The target is large ribosomal subunit protein bL9 from Myxococcota, a component of the bacterial ribosome.

Target sequence: MQIILTQDVEHLGKAGELVSVKPGYGRNYLVPRGMAVSATVRNKNRLDHEKSLIEKKVAKEKATATEVAAKINVMTLQFERQVGEDEKLFGSVTSRDIAEQLKKAGVEIDHRWVNLDAAVKALGKYEVPVRLQAGVIANLKFWVVGKDK

Starting design, a 75-residue minibinder: SRRERSDRRLLPMIRMAYEGAEDTLEGAPGDARLRRIVAETLLRMFRSILRRTKTPAARRRIRRLERRFRRRYLP

Predicted structure:
């Protein structure tokens, strides 16, 4: 009996593959568990359509993330903070501060997507990765400068 | 002066933005939609920074960068 796998099955094949199995195995094990469907033209066409929809969705997510990354890669943010001695801040710059400034500039992201190991506590130039959807990574540049005294 | 210190901080910001734009566009040549997004973002930054920049020399350098970008990417 010929079947189309709807998921990866170890030692049998990958999702979407057409495989030949013993009728009892296909009819009484694989099909009832939703691991395969019979290899009809209708079933193949349905699975091909569902795969196409998933591929289109993933491509759209990647395109959207790429556009957001392009904006972030061009931007340079500036944070003014009060400083004490030795250029250390009285406060800090956190991933939440970064996400807030991006939101004001029209780029809405989750602060957890900003890969900042620790809150910034010194003046200077910084570059941090921002992990967007679909594996897209942006490089955010920002400055921490002292307020006018 | 305070104006001179402020203008010195603004030039590196626009240079970094320009470099980010070049990196993005050189990575995807021929993508017209991406070029438009990058150009709109960068030109907005040029306008914002020029409004804050008071020293004539700094303003001339920023305008020169903008003309270079327009000539190369917005023919």
């Amino acid at each position: 009996m010929q079947i189309i796998l709807t998921q990866d099955v170890e030692h049998l094949g990958k999702a979407g593959e057409l495989v030949s199995v013993k009728p009892g195995y296909g009819r009484n094990y694989l099909v009832p568990r939703g691991m395969a469907v019979s290899a009809t033209v209708r079933n193949k066409n349905r699975l091909d359509h569902e795969k196409s929809l998933i591929e289109k969705k993933v491509a759209k997510e990647k395109a959207t993330a790429t556009e957001v990354a392009a904006k972030i890669n061009v931007m340079t943010l500036q944070f003014e903070r009060q400083v004490g001695e030795d250029e250390k801040l009285f406060g800090s710059v956190t991933s939440r501060d970064i996400a807030e400034q991006l939101k004001k500039a029209g780029v809405e992201i989750d602060h957890r997507w900003v890969n900042l190991d620790a809150a910034v506590k010194a003046l200077g130039k910084y570059e941090v990765p921002v992990r967007l959807q679909a594996g897209v990574i942006a490089n955010l540049k920002f400055w921490v400068v002292g307020k006018d005294k | 002066s305070r104006r001179e210190r402020s203008d010195r901080r603004l030039l590196p910001m626009i240079r970094m933005a320009y470099e980010g734009a070049e990196d993005t566009l050189e990575g995807a040549p021929g993508d017209a939609r991406l070029r438009r997004i990058v150009a709109e973002t960068l030109l907005r930054m040029f306008r914002s920074i020029l409004r804050r920049t008071k020293t004539p020399a700094a303003r001339r350098r920023i305008r020169r960068l903008e003309r270079r970008f327009r000539r190369r990417y917005l023919p």

The site on the target runs along a helix from Thr66 to Val74, through a loop at Met75 and Thr76, and onto strands bearing Gln78, Lys141, Trp143 and Val145. The binder faces it with its first two helices. All structures here are models, and the effects on binding are predicted from them rather than measured. Each mutant carries replacements in the binder and is compared with the incumbent, the best design so far.

## Mutant 1: positions 33 and 42

Tyrosine in place of Arg33 and valine in place of Leu42, both in the second helix, are together predicted to be deleterious. In the incumbent, Arg33 forms a salt bridge with the target's Glu67, and Leu42 rests against its Val74. Tyrosine cannot supply the positive charge, but the mutant has no reliable pose and neither replacement can be singled out. The starting design stays.

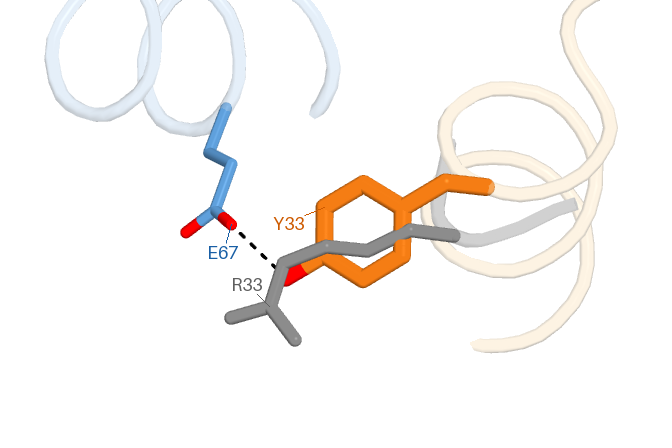
Tyrosine in place of Arg33 near the target's Glu67, with the old side chain gray, the new one orange and target residues blue. Dashes in these pictures mark polar contacts in a single prediction; only those that persist from model to model count as bonds in the text.

## Mutant 2: position 24

With leucine in place of Thr24, the design is predicted to bind more weakly. This first-helix threonine lies against the target's Ala70. Leucine is larger and has no hydroxyl, so crowding or lost polarity may be responsible, though its placement is uncertain. Threonine is retained.

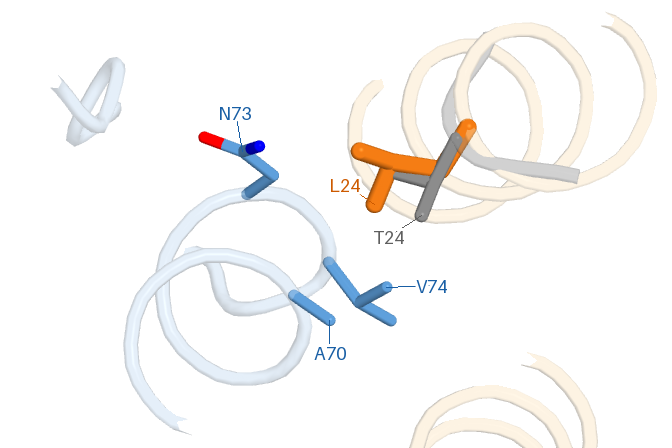
Leucine in place of Thr24, overlaid on the earlier pose beside the target's Ala70, Asn73 and Val74.

## Mutant 3: position 13

Phenylalanine in place of Met13 is computed to be unfavorable. From the first helix, Met13 packs against the target's Thr76 and Gln78 and makes a backbone hydrogen bond with Thr76. The mutant cannot be positioned with confidence; a rigid ring may fit this surface less well than a flexible chain. Methionine stays.

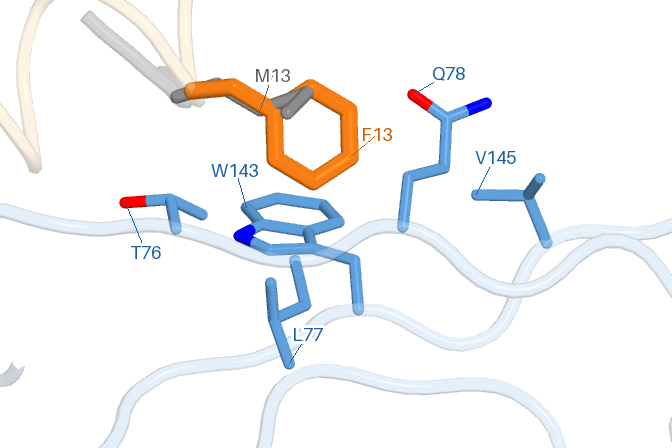
Phenylalanine in place of Met13, with the target's Thr76, Gln78 and Trp143.

## Mutant 4: positions 20 and 45

Combining tyrosine in place of Gly20 with histidine in place of Met45 is predicted to be damaging. Gly20, in the first helix, just grazes the target's Asn73, Val74 and Lys141, while Met45, in the second, covers its Met75 and Thr76. No dependable pose emerges. Added bulk at one position or poorer nonpolar packing at the other could be the cause, and both replacements are dropped.

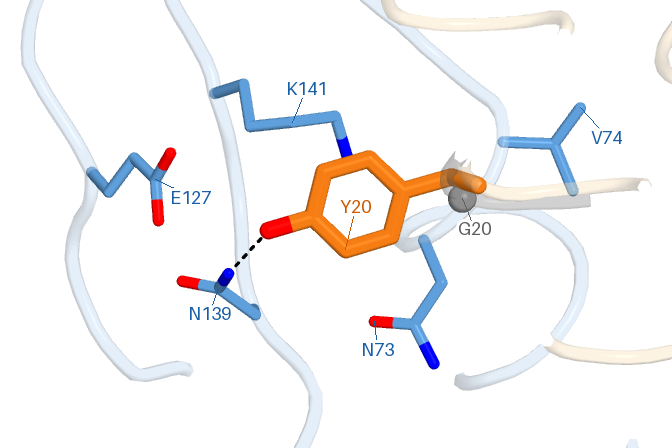
Tyrosine in place of Gly20, near the target's Asn73, Val74 and Lys141.

## Mutant 5: positions 16 and 42

The mutant with glycine in place of Met16 and lysine in place of Leu42 is predicted to bind more weakly. Met16 reaches from the first helix to the target's Lys125, Lys141 and Trp143. Glycine removes that side chain, while lysine introduces a charge where leucine meets the target's nonpolar Val74. Either could matter, and the uncertain pose does not distinguish them. Neither is kept.

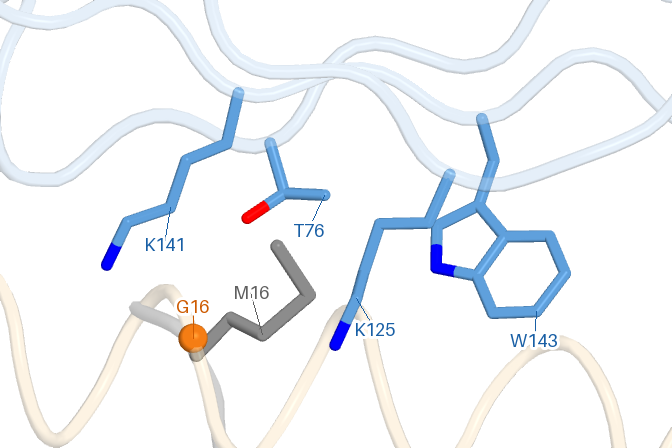
Glycine in place of Met16, with the target's Lys125, Lys141 and Trp143.

## Mutant 6: positions 13 and 16

Leucine in place of both Met13 and Met16 is predicted to be deleterious. The methionines span the target from Thr76 to Trp143, and no clear arrangement is found for the leucines. Leucine is similarly hydrophobic but shorter and branched, which suggests that shape matters at one position at least. Both methionines remain.

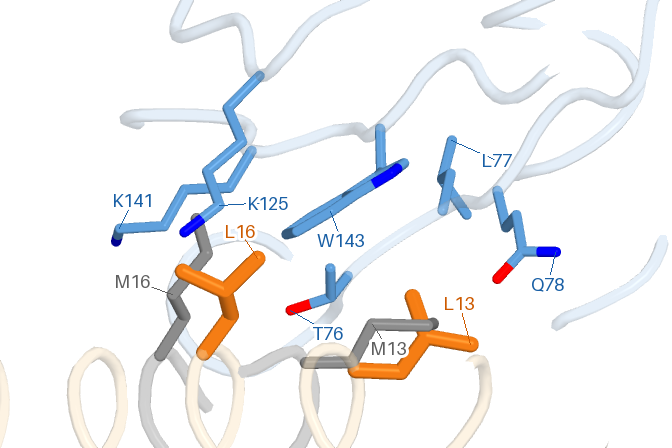
Leucines in place of Met13 and Met16, near the target's Thr76, Gln78, Lys141 and Trp143.

## Mutant 7: position 41

Serine in place of Thr41 is computed to be unfavorable. This second-helix threonine packs against the target's Val74. Serine keeps the hydroxyl but lacks the methyl group, so lost nonpolar contact is a reasonable inference, although the mutant's pose is unresolved. The incumbent stands.

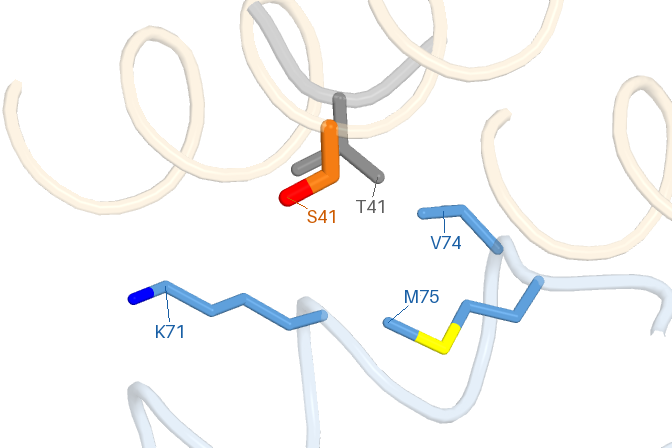
Serine in place of Thr41, beside the target's Lys71, Val74 and Met75.

## Mutant 8: position 9

Glutamate in place of Arg9 is predicted to be neutral. The arginine, in the first helix, lies on the target's Val145; glutamate keeps that contact and also meets Trp143. Tolerance of a charge reversal suggests that the carbon portion of the side chain does the packing. With no clear gain, arginine stays.

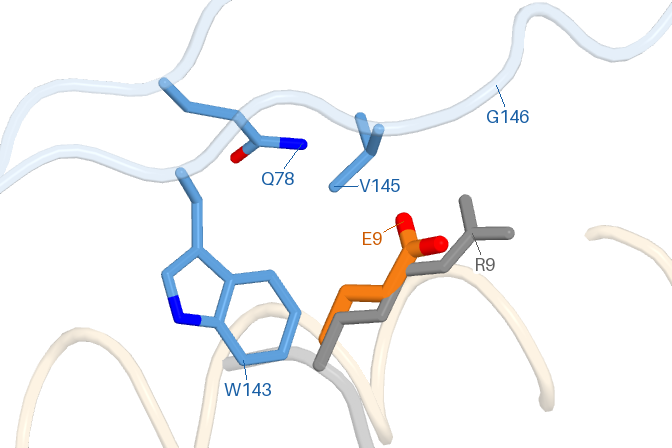
Glutamate in place of Arg9, with the target's Trp143 and Val145.

## Mutant 9: position 17

Leucine in place of Ala17 gives a design predicted to bind more weakly. The alanine's methyl group, on the first helix, meets the target's Val74. The mutant has no trustworthy pose, and there may be too little room here for a larger side chain. It is set aside.

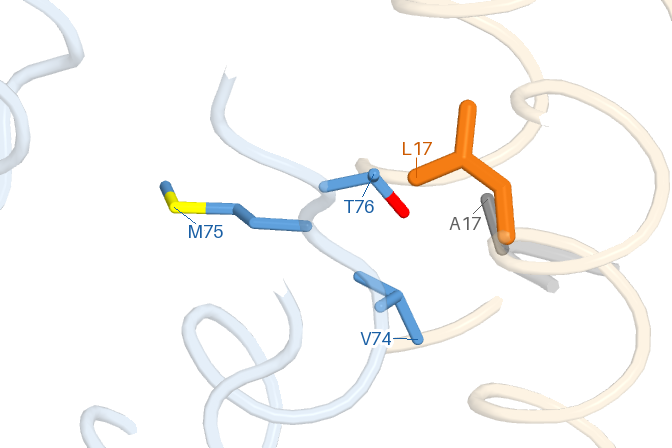
Leucine in place of Ala17, near the target's Val74, Met75 and Thr76.

## Mutant 10: position 42

Alanine in place of Leu42 is predicted to be beneficial. Where leucine packs against the target's Val74, alanine only brushes it, and elsewhere the binder's Thr24 gains a hydrogen bond to the target's Asn73. The smaller residue may let the helices settle better. The earlier valine and lysine came with other replacements, so their own effects remain unknown. This mutant becomes the incumbent.

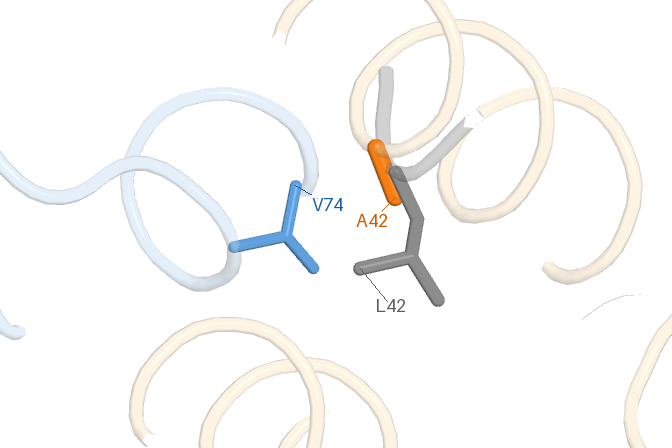
Alanine in place of Leu42, beside the target's Val74.

## Mutant 11: position 20

Valine in place of Gly20 is predicted to be severely damaging. Glycine sits close to the target's Asn73, Val74 and Lys141 with little direct contact, and with valine the complex cannot be modelled confidently. As may also hold for the earlier tyrosine, the side chain probably obstructs the helix's close approach. Glycine is retained.

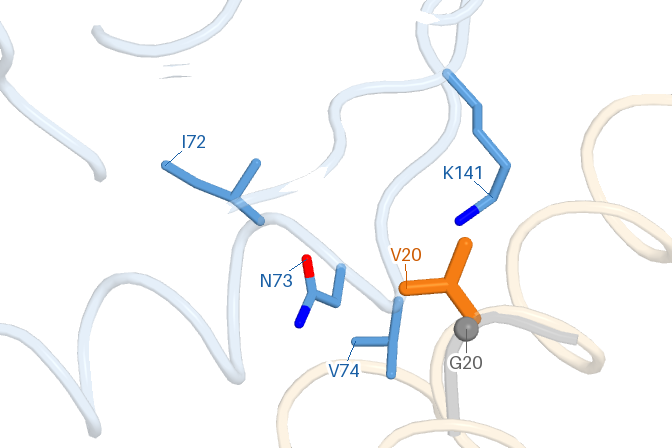
Valine in place of Gly20, overlaid on the earlier pose with the target's Asn73, Val74 and Lys141.

## Mutant 12: position 44

Glutamate in place of Arg44 is computed to be unfavorable. This second-helix arginine makes only glancing contact with the target's Ala105, and the mutant's pose is uncertain. The contacts do not explain the result. Arginine stays.

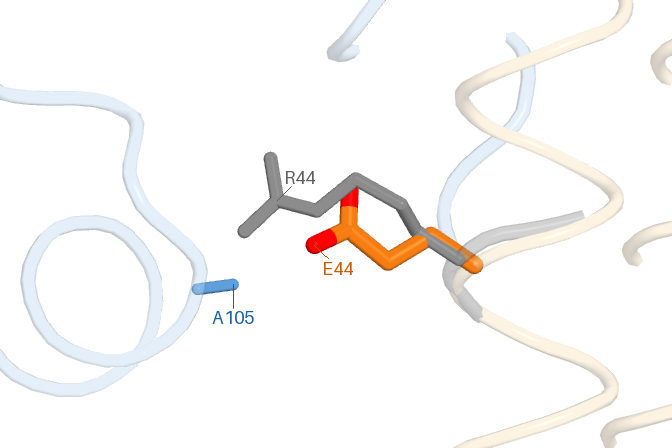
Glutamate in place of Arg44, near the target's Ala105.

## Mutant 13: position 13

With threonine in place of Met13, the design is predicted to bind more weakly. In the incumbent, methionine extends across the target's Thr76, Leu77 and Gln78, while the threonine mutant finds no definite placement. Taken with the phenylalanine and leucine mutants, this suggests a preference for a long, flexible, unbranched chain. The replacement is dropped.

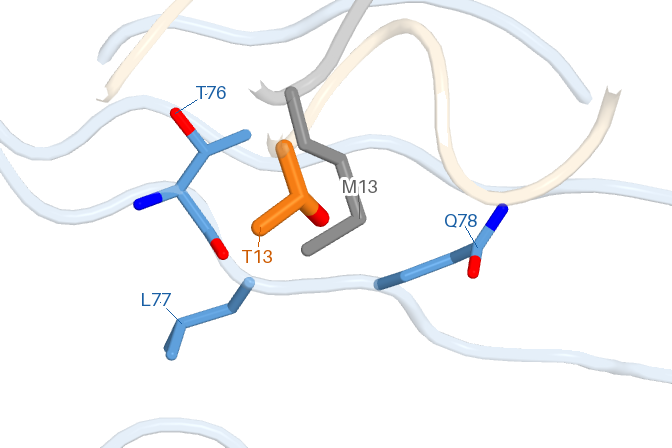
Threonine in place of Met13, overlaid on the earlier pose with the target's Thr76, Leu77 and Gln78.

## Mutant 14: position 17

Phenylalanine in place of Ala17 is predicted to be strongly deleterious. The incumbent's alanine lightly touches the target's Val74 and Thr76. As with leucine, no reliable pose results, consistent with a space too narrow for a bulky group. The incumbent is unchanged.

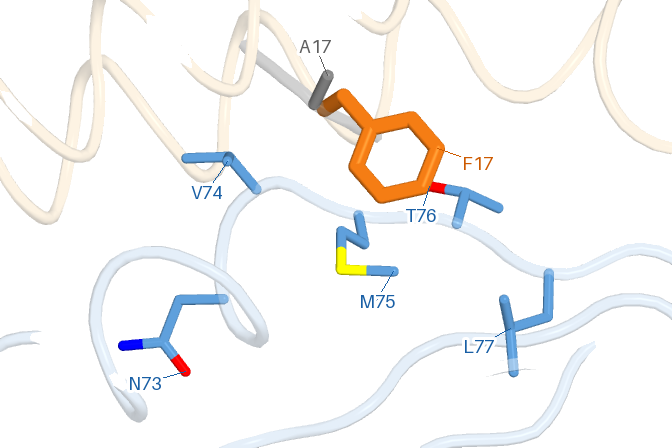
Phenylalanine in place of Ala17, overlaid on the earlier pose with the target's Val74, Met75 and Thr76.

## Mutant 15: position 17

Serine in place of Ala17 is predicted to be advantageous. Alanine's light contact gives way to hydrogen bonds with the target's Thr76 and the backbone of its Val74. The binder's Ala21 also comes to rest on Val74, while Thr24 loses its bond to the target's Asn73. Serine appears small enough to fit where leucine and phenylalanine do not, while offering a hydroxyl to nearby polar groups. It joins Ala42 in the new incumbent.

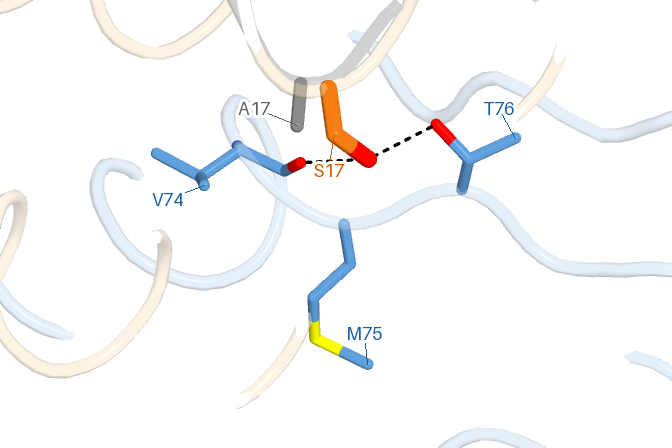
Serine in place of Ala17, with the target's Val74, Met75 and Thr76.

## Mutant 16: positions 3 and 12

With alanine in place of Arg3 and glycine in place of Pro12, both in the first helix, the design is predicted to bind much more tightly. Neither residue at position 3 makes a lasting target contact. Pro12 packs against the target's Trp143, which glycine scarcely reaches; the binder's Met16 now packs on that ring and leaves the target's Thr76. Removing proline may relax the helix and make room for methionine, but the gain cannot be assigned to either replacement alone. Both are carried forward.

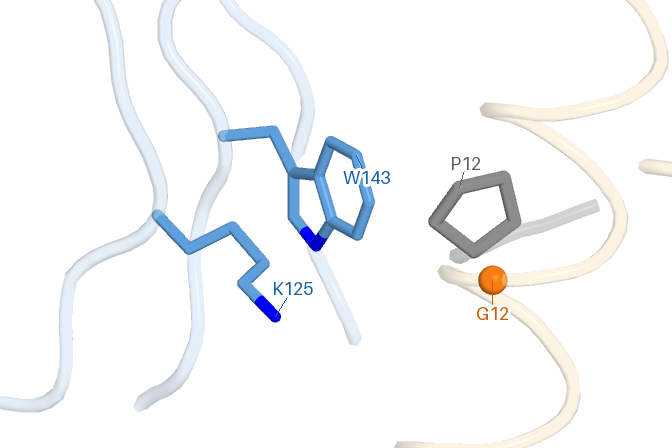
Glycine in place of Pro12, near the target's Lys125 and Trp143.

## Mutant 17: position 37

Valine in place of Ile37 is predicted to be tolerated, with essentially no change. From the second helix, both residues pack against the target's Glu67 and Lys71, so isoleucine's extra carbon seems to add little. The incumbent keeps isoleucine.

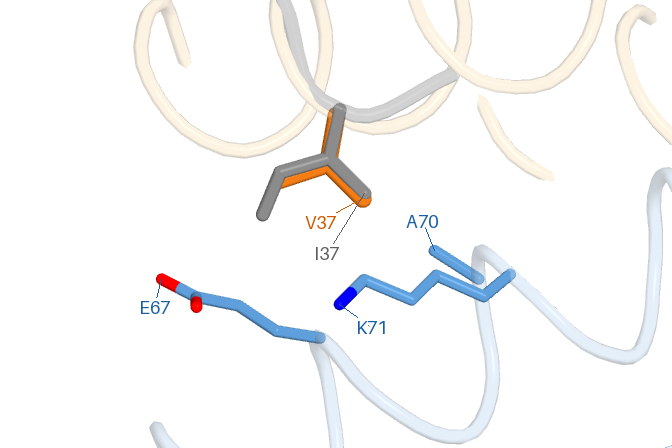
Valine in place of Ile37, with the target's Glu67, Ala70 and Lys71.

## What the predictions favor

The best design is mutant 16, which carries Ala3, Gly12, Ser17 and Ala42. It has a confidently modelled interface and is predicted to bind much more tightly than the starting design.

Final sequence: SRAERSDRRLLGMIRMSYEGAEDTLEGAPGDARLRRIVAETALRMFRSILRRTKTPAARRRIRRLERRFRRRYLP

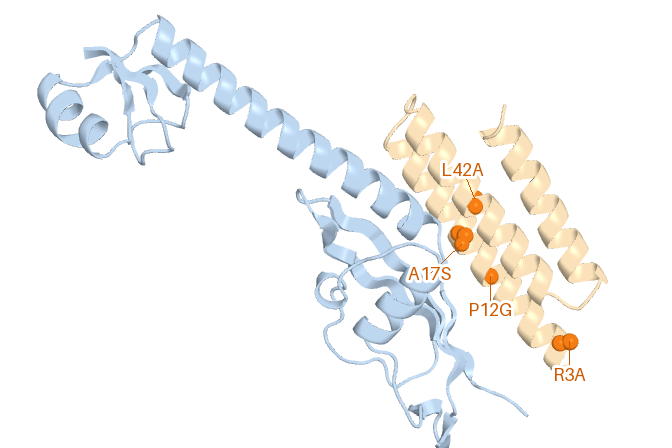
The final complex, with the target pale blue, the binder pale orange and side chains that differ from the start as orange spheres.

Along the target's strands, the predictions favor flexible nonpolar chains on the binder: Met13 against Thr76, Gln78 and Trp143, and Met16 against Lys141 and Trp143. Glycine at position 12 is favored over proline, though only tested alongside Ala3.

Around the target's Val74, they favor a close fit made with small residues: serine at 17 for hydrogen bonding, glycine at 20 and alanine at 42. The binder's Ala21, Val38 and Thr41 pack against this valine, and its Met45 covers the adjoining loop. Farther along the target's helix, the final model has the binder's Thr24 again hydrogen-bonded to Asn73 and its Arg33 paired with Glu67. Binder positions 9 and 37 allow some latitude, accepting glutamate and valine respectively.

The predictions argue against bulk at binder positions 17 and 20, leucine at 24, a ring or short branched chain at 13, serine at 41 and glutamate at 44.